Q: What is the target, and where does the binder sit?

A: It is LptB, the ATP-binding protein of the bacterial lipopolysaccharide export system. A nanobody is modelled against a site of helices, strands and loops, with both charged and hydrophobic side chains.

Q: The target sequence is: MNESIVEFEGVYKKFGDKEVFKDLNINIPKGKIVGLLGPNGSGKTTMIKMINGLTQCDKGKVKINGLKPSVKTKEIISYLPDRNHLNEDMRVKEVLKFFSDFYKDFDMKKAKDMIKNLNLDINEKIKSMSKGTKEKVALILVMSRNVKLYILDEPIGGVDPASRAYIIKTILKNYNEDSTLLISTHLINEIENICDEVIIISNGKIILKGEVDDIRENKGMSIDALFKEEFKC

The starting nanobody, numbered sequentially, is: QVQLQESGGGLVQPGGSLRLSCAASGDVFSIYQMGWYRQSPGKQRELVATITSDGETDHVYSVKGRFTISRENAKNAWYLQMNSLKPEDTGVYYCHAYDYLGLDSWGQGTQVTVSS

Computed backbone of the complex, before any changes:
Amino acid sequence: MNESIVEFEGVYKKFGDKEVFKDLNINIPKGKIVGLLGPNGSGKTTMIKMINGLTQCDKGKVKINGLKPSVKTKEIISYLPDRNHLNEDMRVKEVLKFFSDFYKDFDMKKAKDMIKNLNLDINEKIKSMSKGTKEKVALILVMSRNVKLYILDEPIGGVDPASRAYIIKTILKNYNEDSTLLISTHLINEIENICDEVIIISNGKIILKGEVDDIRENKGMSIDALFKEEFKC
Amino acid sequence: QVQLQESGGGLVQPGGSLRLSCAASGDVFSIYQMGWYRQSPGKQRELVATITSDGETDHVYSVKGRFTISRENAKNAWYLQMNSLKPEDTGVYYCHAYDYLGLDSWGQGTQVTVSS
Repeated sequence: MNESIVEFEGVYKKFGDKEVFKDLNINIPKGKIVGLLGPNGSGKTTMIKMINGLTQCDKGKVKINGLKPSVKTKEIISYLPDRNHLNEDMRVKEVLKFFSDFYKDFDMKKAKDMIKNLNLDINEKIKSMSKGTKEKVALILVMSRNVKLYILDEPIGGVDPASRAYIIKTILKNYNEDSTLLISTHLINEIENICDEVIIISNGKIILKGEVDDIRENKGMSIDALFKEEFKC
Repeated sequence: QVQLQESGGGLVQPGGSLRLSCAASGDVFSIYQMGWYRQSPGKQRELVATITSDGETDHVYSVKGRFTISRENAKNAWYLQMNSLKPEDTGVYYCHAYDYLGLDSWGQGTQVTVSS
């Protein structure tokens, strides 16, 4: 039985002269909440794009549930990219219907419950919404699928600070508990308490990886504090 | 939904050049990433090059320095300039669009044959 949902083996990646990864090796475990942490520009989004087949490594191998990134692996992934653009002329209910028709695993009851709990108007047009409200709708669409891997790229970066804790609570309440949740963020203090494991990446290299409780015990400090000490911030 | 149509394929001698074009219609404002894939005989469809809505480009290692992806936003089109073509570049080339909701759209494909 394969214990990892994502495997990077000897991965290299370069964009022009910018080397993003040099011999990156990492595994993301099945059935856990994993924080992919680090500063902006560290390689987090590139790693996520490789998992989704939106870019390829120059050398090495990327495997998703034992397979190359492909149409088949996309069936088991629900992905929230760091930018989203919903059709502005649609109402929320129409976007939900569209997603439900497209994805067999889409749970409309879960989607409607999240709409209610986030105090959103299902009849409202997307174009009348603030950017933060549009991001909540996109999150609802992603979290309403029933998949093996949820990938959330900066899910709270565009949300006002007052709403961040509630968004995190909504994510935790609605993902499949047997699945893997990969959360990418530079806002370490906001998510470290919900993660089973963390991966801290900087300049395309793994600085730290392990179980949150083990790291805190061994280092005697929070993940956020350790990050600030490591990067002098 | 986004509809995609490729053009520009054909037969070319080794060392020659071709320019592929992809025209997009429909809900083009939802496109997050545009790209080109190819399928050689007996092989799976493989990524060749991508360009994001922000203009960031990427090319797979085997075509770096020879192929260039570009886009023309006013026409909702993207292009693949293919230079220094080799027989191993032969295949069916597909344009591809990936939207912000994770949906893939594909063209019907255009044949590129590199032969003396």

How are candidates compared?

A: Each faces the incumbent, the best design so far. All structures and outcomes come from computed predictions of the interface, not measurements.

Q: What comes of mutating binder serine 30 to aspartate, leucine 101 to phenylalanine and aspartate 104 to asparagine?

A: The candidate comes out behind in the prediction, with no reliable placement. In CDR3, Leu101 ordinarily touches target Leu86 and Phe99, while Asp104 pairs with target Lys74. Added bulk or lost charge could be responsible.

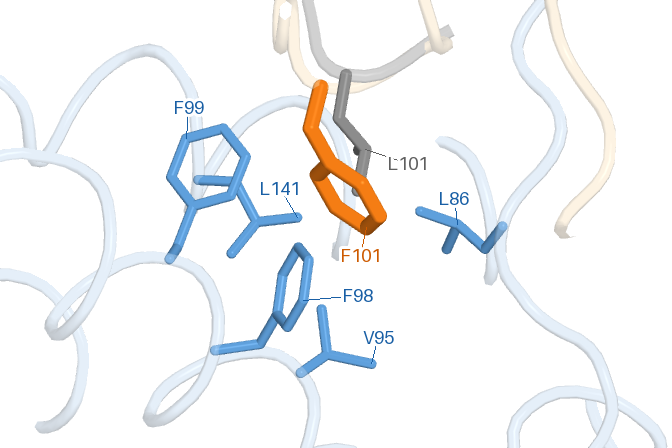
Leucine 101 (gray) to phenylalanine (orange), with target Leu86 and Phe99 in blue. In every panel, a dashed line is a polar contact in that particular model; some don't hold up in repeat predictions, and the text doesn't count them.

Q: And aspartate 58 to tyrosine with leucine 103 to glycine?

A: This falls behind, its pose uncertain. Tyrosine cannot keep binder Asp58's salt bridge to target Lys13, and glycine removes the side chain resting on target Phe98, Phe102 and Tyr103.

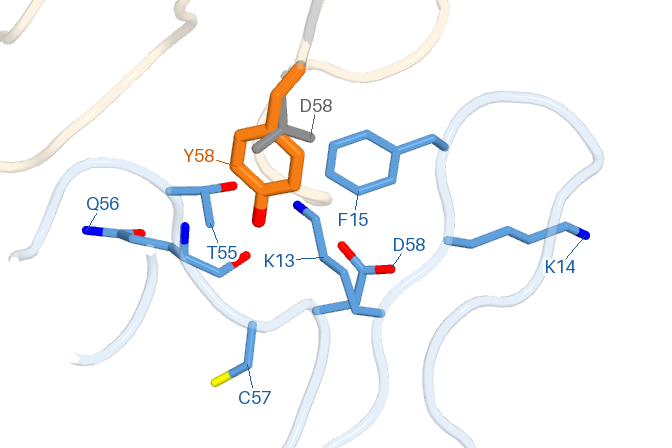
Aspartate 58 to tyrosine, near target Lys13, Phe15 and Thr55.

Q: Aspartate 54 to tyrosine, aspartate 58 to valine and leucine 103 to valine?

A: The prediction puts it behind and cannot place it confidently. Both CDR2 aspartates form salt bridges in the incumbent, to target Arg83 and Lys13, so neutralizing them plausibly hurts.

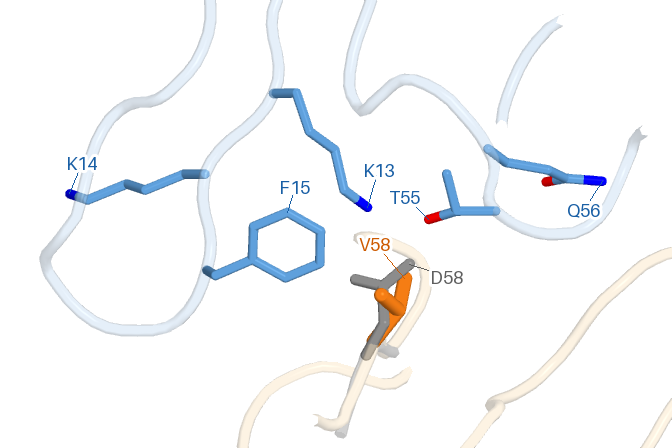
Aspartate 58 to valine, beside target Lys13 and Phe15.

Q: What about tyrosine 32 to glutamine and aspartate 54 to serine?

A: It comes out level, so the incumbent stays. Tyr32's packing on target Lys49, Leu54 and Pro81 disappears, as does the salt bridge to target Arg83. These contacts appear dispensable here.

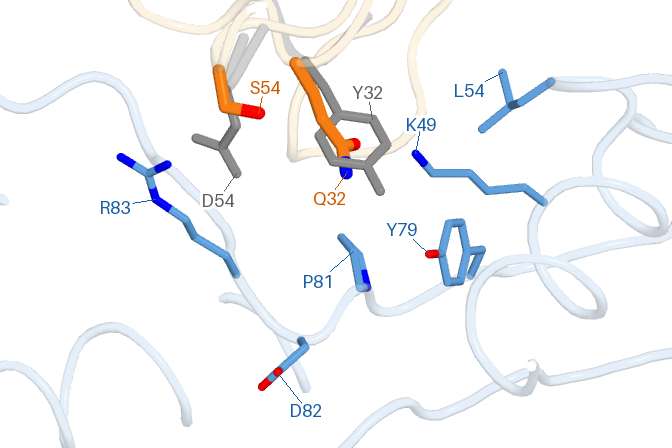
Tyrosine 32 to glutamine and aspartate 54 to serine, with target Leu54, Pro81 and Arg83.

Q: Serine 30 to tyrosine, serine 53 to arginine and leucine 101 to tryptophan?

A: That lands behind, without a dependable pose. All the side chains grow, near target His85, Arg83 and Phe99 respectively, so crowding is a possible cause.

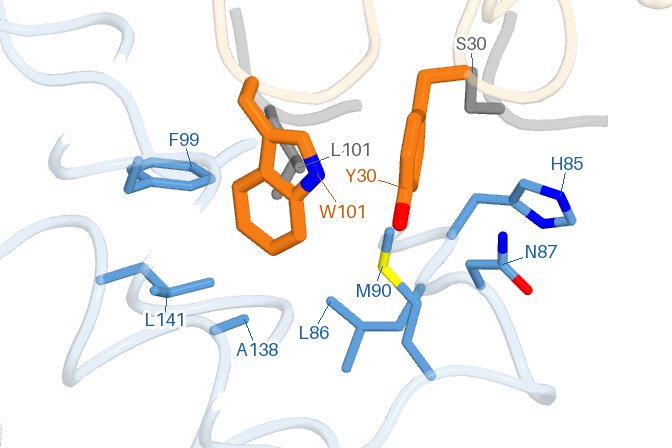
Leucine 101 to tryptophan and serine 30 to tyrosine, near target His85, Leu86 and Phe99.

Q: How do tyrosine 100 to glutamate and leucine 101 to glutamine fare?

A: They come out behind, leaving the placement unclear. The incumbent's Tyr100 lies along target Arg83, Asn84 and His85, and Leu101 covers hydrophobic surface. Charged or polar replacements probably pack poorly there.

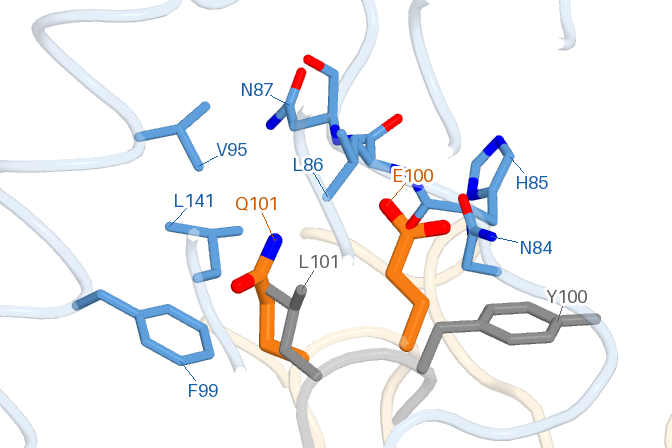
Tyrosine 100 to glutamate and leucine 101 to glutamine, with target Asn84, Leu86 and Phe99.

Q: Serine 30 to alanine, threonine 50 to tyrosine and glutamate 56 to arginine?

A: Behind in the prediction, with no trustworthy pose. The original residues make little or no contact with the target, so lost contacts do not explain it.

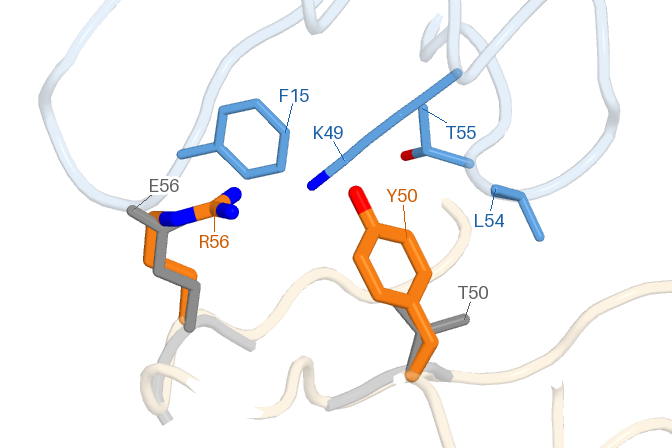
Glutamate 56 to arginine and threonine 50 to tyrosine, near target Lys49 and Leu54.

Q: Phenylalanine 29 to isoleucine, glutamine 33 to glutamate and aspartate 58 to arginine?

A: This candidate ends up behind, its position unresolved. Arginine would face target Lys13 with a like charge, and glutamate lacks the amide that Gln33 can use to hydrogen-bond to target Leu54's backbone. Either could matter.

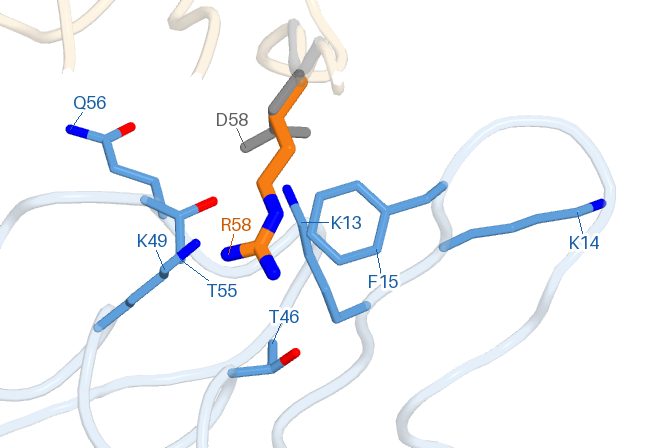
Aspartate 58 to arginine, with target Lys13, Phe15 and Thr55.

Q: Phenylalanine 29 to tyrosine, glutamate 56 to aspartate and tyrosine 100 to leucine?

A: The prediction leaves it behind, with no settled pose. Leucine lacks the ring and hydroxyl that Tyr100 presents to the target loop around Arg83, though that mutation is not isolated.

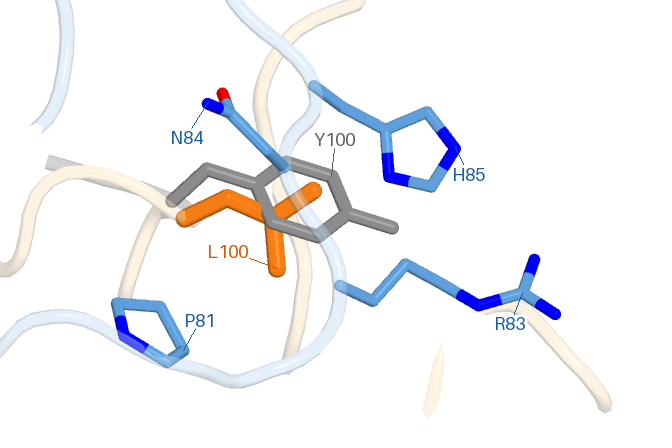
Tyrosine 100 to leucine, beside target Arg83, Asn84 and His85.

Q: Serine 53 to arginine, aspartate 99 to leucine and leucine 103 to proline?

A: This comes out ahead in the prediction and becomes the incumbent. Position 53 trades a hydrogen bond to target Arg83 for packing on His85. Position 99, previously without stable contact, gains a backbone hydrogen bond to target Lys74, while Pro103 keeps only target Phe102 of leucine's partners. Binder Lys64 loses its salt bridge to target Asp58. Proline may favor a useful CDR3 shape, but the credit cannot be divided.

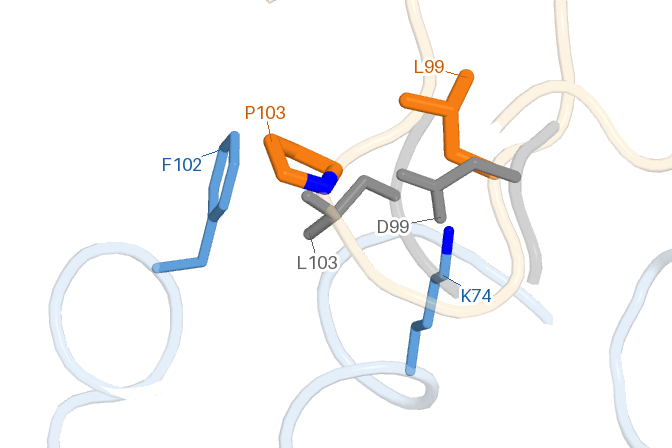
Leucine 103 to proline and aspartate 99 to leucine, with target Lys74 and Phe102.

Q: Tyrosine 98 to phenylalanine, glycine 102 to leucine and proline 103 to isoleucine?

A: They draw level and are not kept. Ile103 adds packing on target Tyr103, but hydrogen bonds vanish between binder Tyr98 and target Asn52, and between binder Gly102 and target Lys74 and Tyr103. Gains and losses may cancel.

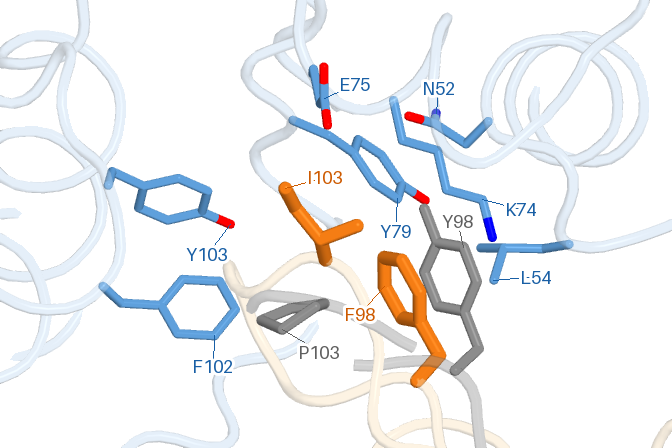
Proline 103 to isoleucine and tyrosine 98 to phenylalanine, near target Asn52, Phe102 and Tyr103.

Q: In CDR1, aspartate 27 to glutamate, phenylalanine 29 to tyrosine and serine 30 to threonine?

A: The prediction puts these ahead, and all carry forward. Glu27 packs on target Asn87, which aspartate only grazes, despite nearing the like-charged Asp89. Position 29 moves from target Asn87 to Glu88, hydrogen-bonding to its backbone, while Thr30 only brushes the surface. Binder Lys64's salt bridge returns. A closer fit along this target loop may explain the gain.

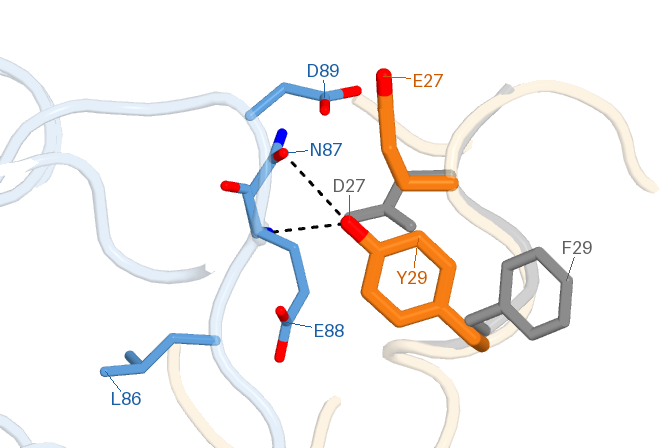
Phenylalanine 29 to tyrosine and aspartate 27 to glutamate, with target Asn87, Glu88 and Asp89.

Q: Glutamine 33 to alanine with leucine 101 to valine?

A: The pair comes out behind. Alanine gives up Gln33's hydrogen bond to target Leu54, although binder Thr50 picks one up. Valine loses target Ala138 but touches Phe99 and Leu141. With such trades, the contacts offer no clear explanation.

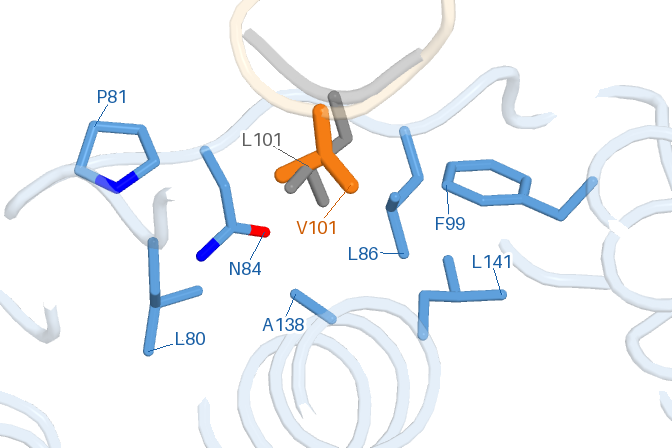
Leucine 101 to valine, among target Leu86, Phe99, Ala138 and Leu141.

Q: Threonine 30 to leucine, glutamine 33 to phenylalanine and proline 103 to tyrosine?

A: This falls far behind and cannot be placed reliably. Phenylalanine cannot reproduce Gln33's hydrogen bond, and tyrosine may not fit where proline meets target Phe98 and Phe102.

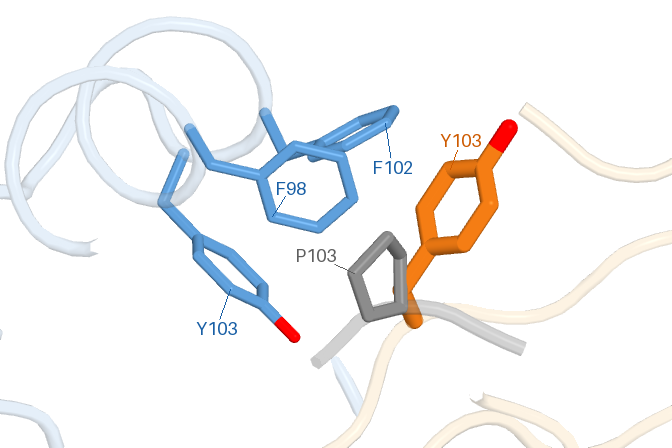
Proline 103 to tyrosine, beside target Phe98, Phe102 and Tyr103.

Q: Tyrosine 29 to phenylalanine and aspartate 104 to glutamate?

A: Ahead in the prediction, making a new incumbent. Without its hydroxyl, the ring leaves target Glu88 for Met90, Val95, Phe98 and Phe99, a hydrophobic patch suited to phenylalanine. The longer Glu104 keeps the salt bridge to target Lys74 and adds packing. Binder Val28 and Thr30 gain hydrogen bonds to target Asn87 and His85. Earlier incumbents carry Phe29 without this fit, so it probably depends on the surrounding mutations.

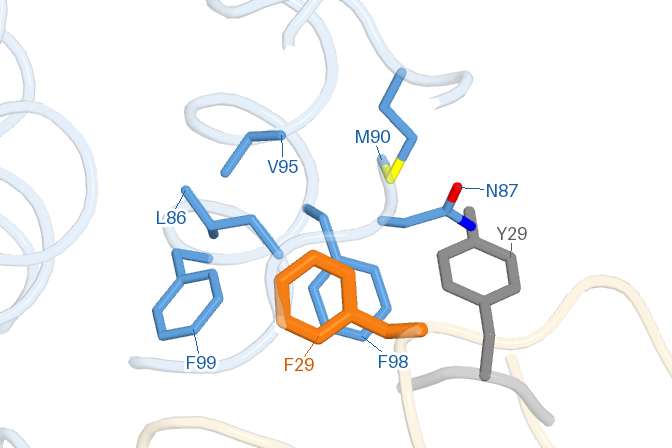
Tyrosine 29 to phenylalanine, with target Met90, Val95, Phe98 and Phe99.

Q: Threonine 30 to serine, tyrosine 100 to phenylalanine and leucine 101 to phenylalanine?

A: The candidate comes out far behind. Ser30 loses the hydrogen bond to target His85, and Phe100 loses that to target Asn84, along with packing on Leu86 and Ala138. Phe101 no longer reaches target Leu80, Leu141 or Val142, and binder Phe29 loses target Met90 and Val95. Together, these conservative mutations seem to unseat both loops.

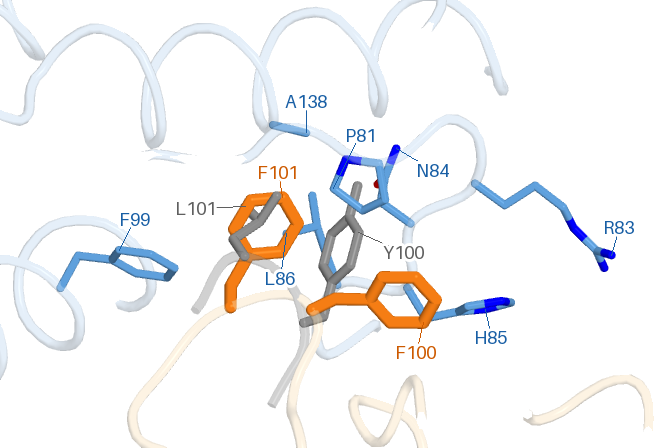
Leucine 101 to phenylalanine and tyrosine 100 to phenylalanine, near target Asn84, Leu86 and Phe99.

Q: Which design is best overall?

A: The one carrying Glu27, Thr30, Arg53, Leu99, Pro103 and Glu104, with Phe29 restored. It comes out far ahead of the start, with a confidently predicted interface.

Its sequence is: QVQLQESGGGLVQPGGSLRLSCAASGEVFTIYQMGWYRQSPGKQRELVATITRDGETDHVYSVKGRFTISRENAKNAWYLQMNSLKPEDTGVYYCHAYLYLGPESWGQGTQVTVSS

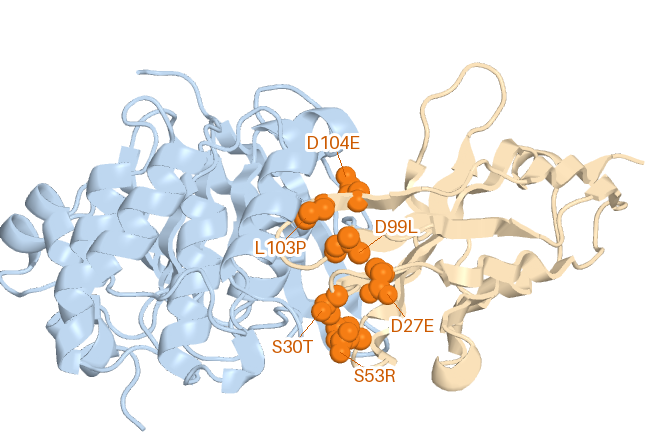
The final complex, with the target pale blue, the binder pale orange and side chains differing from the start as orange spheres.

Q: What does this target want from a binder?

A: The predictions favor fitted hydrophobic side chains around target Phe99: binder Phe29 toward Met90 and Val95, Leu101 toward Ala138 and Leu141, and Pro103 against Phe98 and Phe102. They also favor polar anchors, with binder Asp58 and Glu104 facing target Lys13 and Lys74, and binder Thr30, Gln33 and Tyr100 hydrogen-bonding to target His85, Leu54 and Asn84. Binder Tyr32 and Asp54 look less important, at least in the starting design.

The predictions disfavor candidates that lose the acid at 58, replace Gln33 or Tyr100, or make position 101 aromatic, polar or smaller. Since every candidate combines mutations, these preferences remain inferences.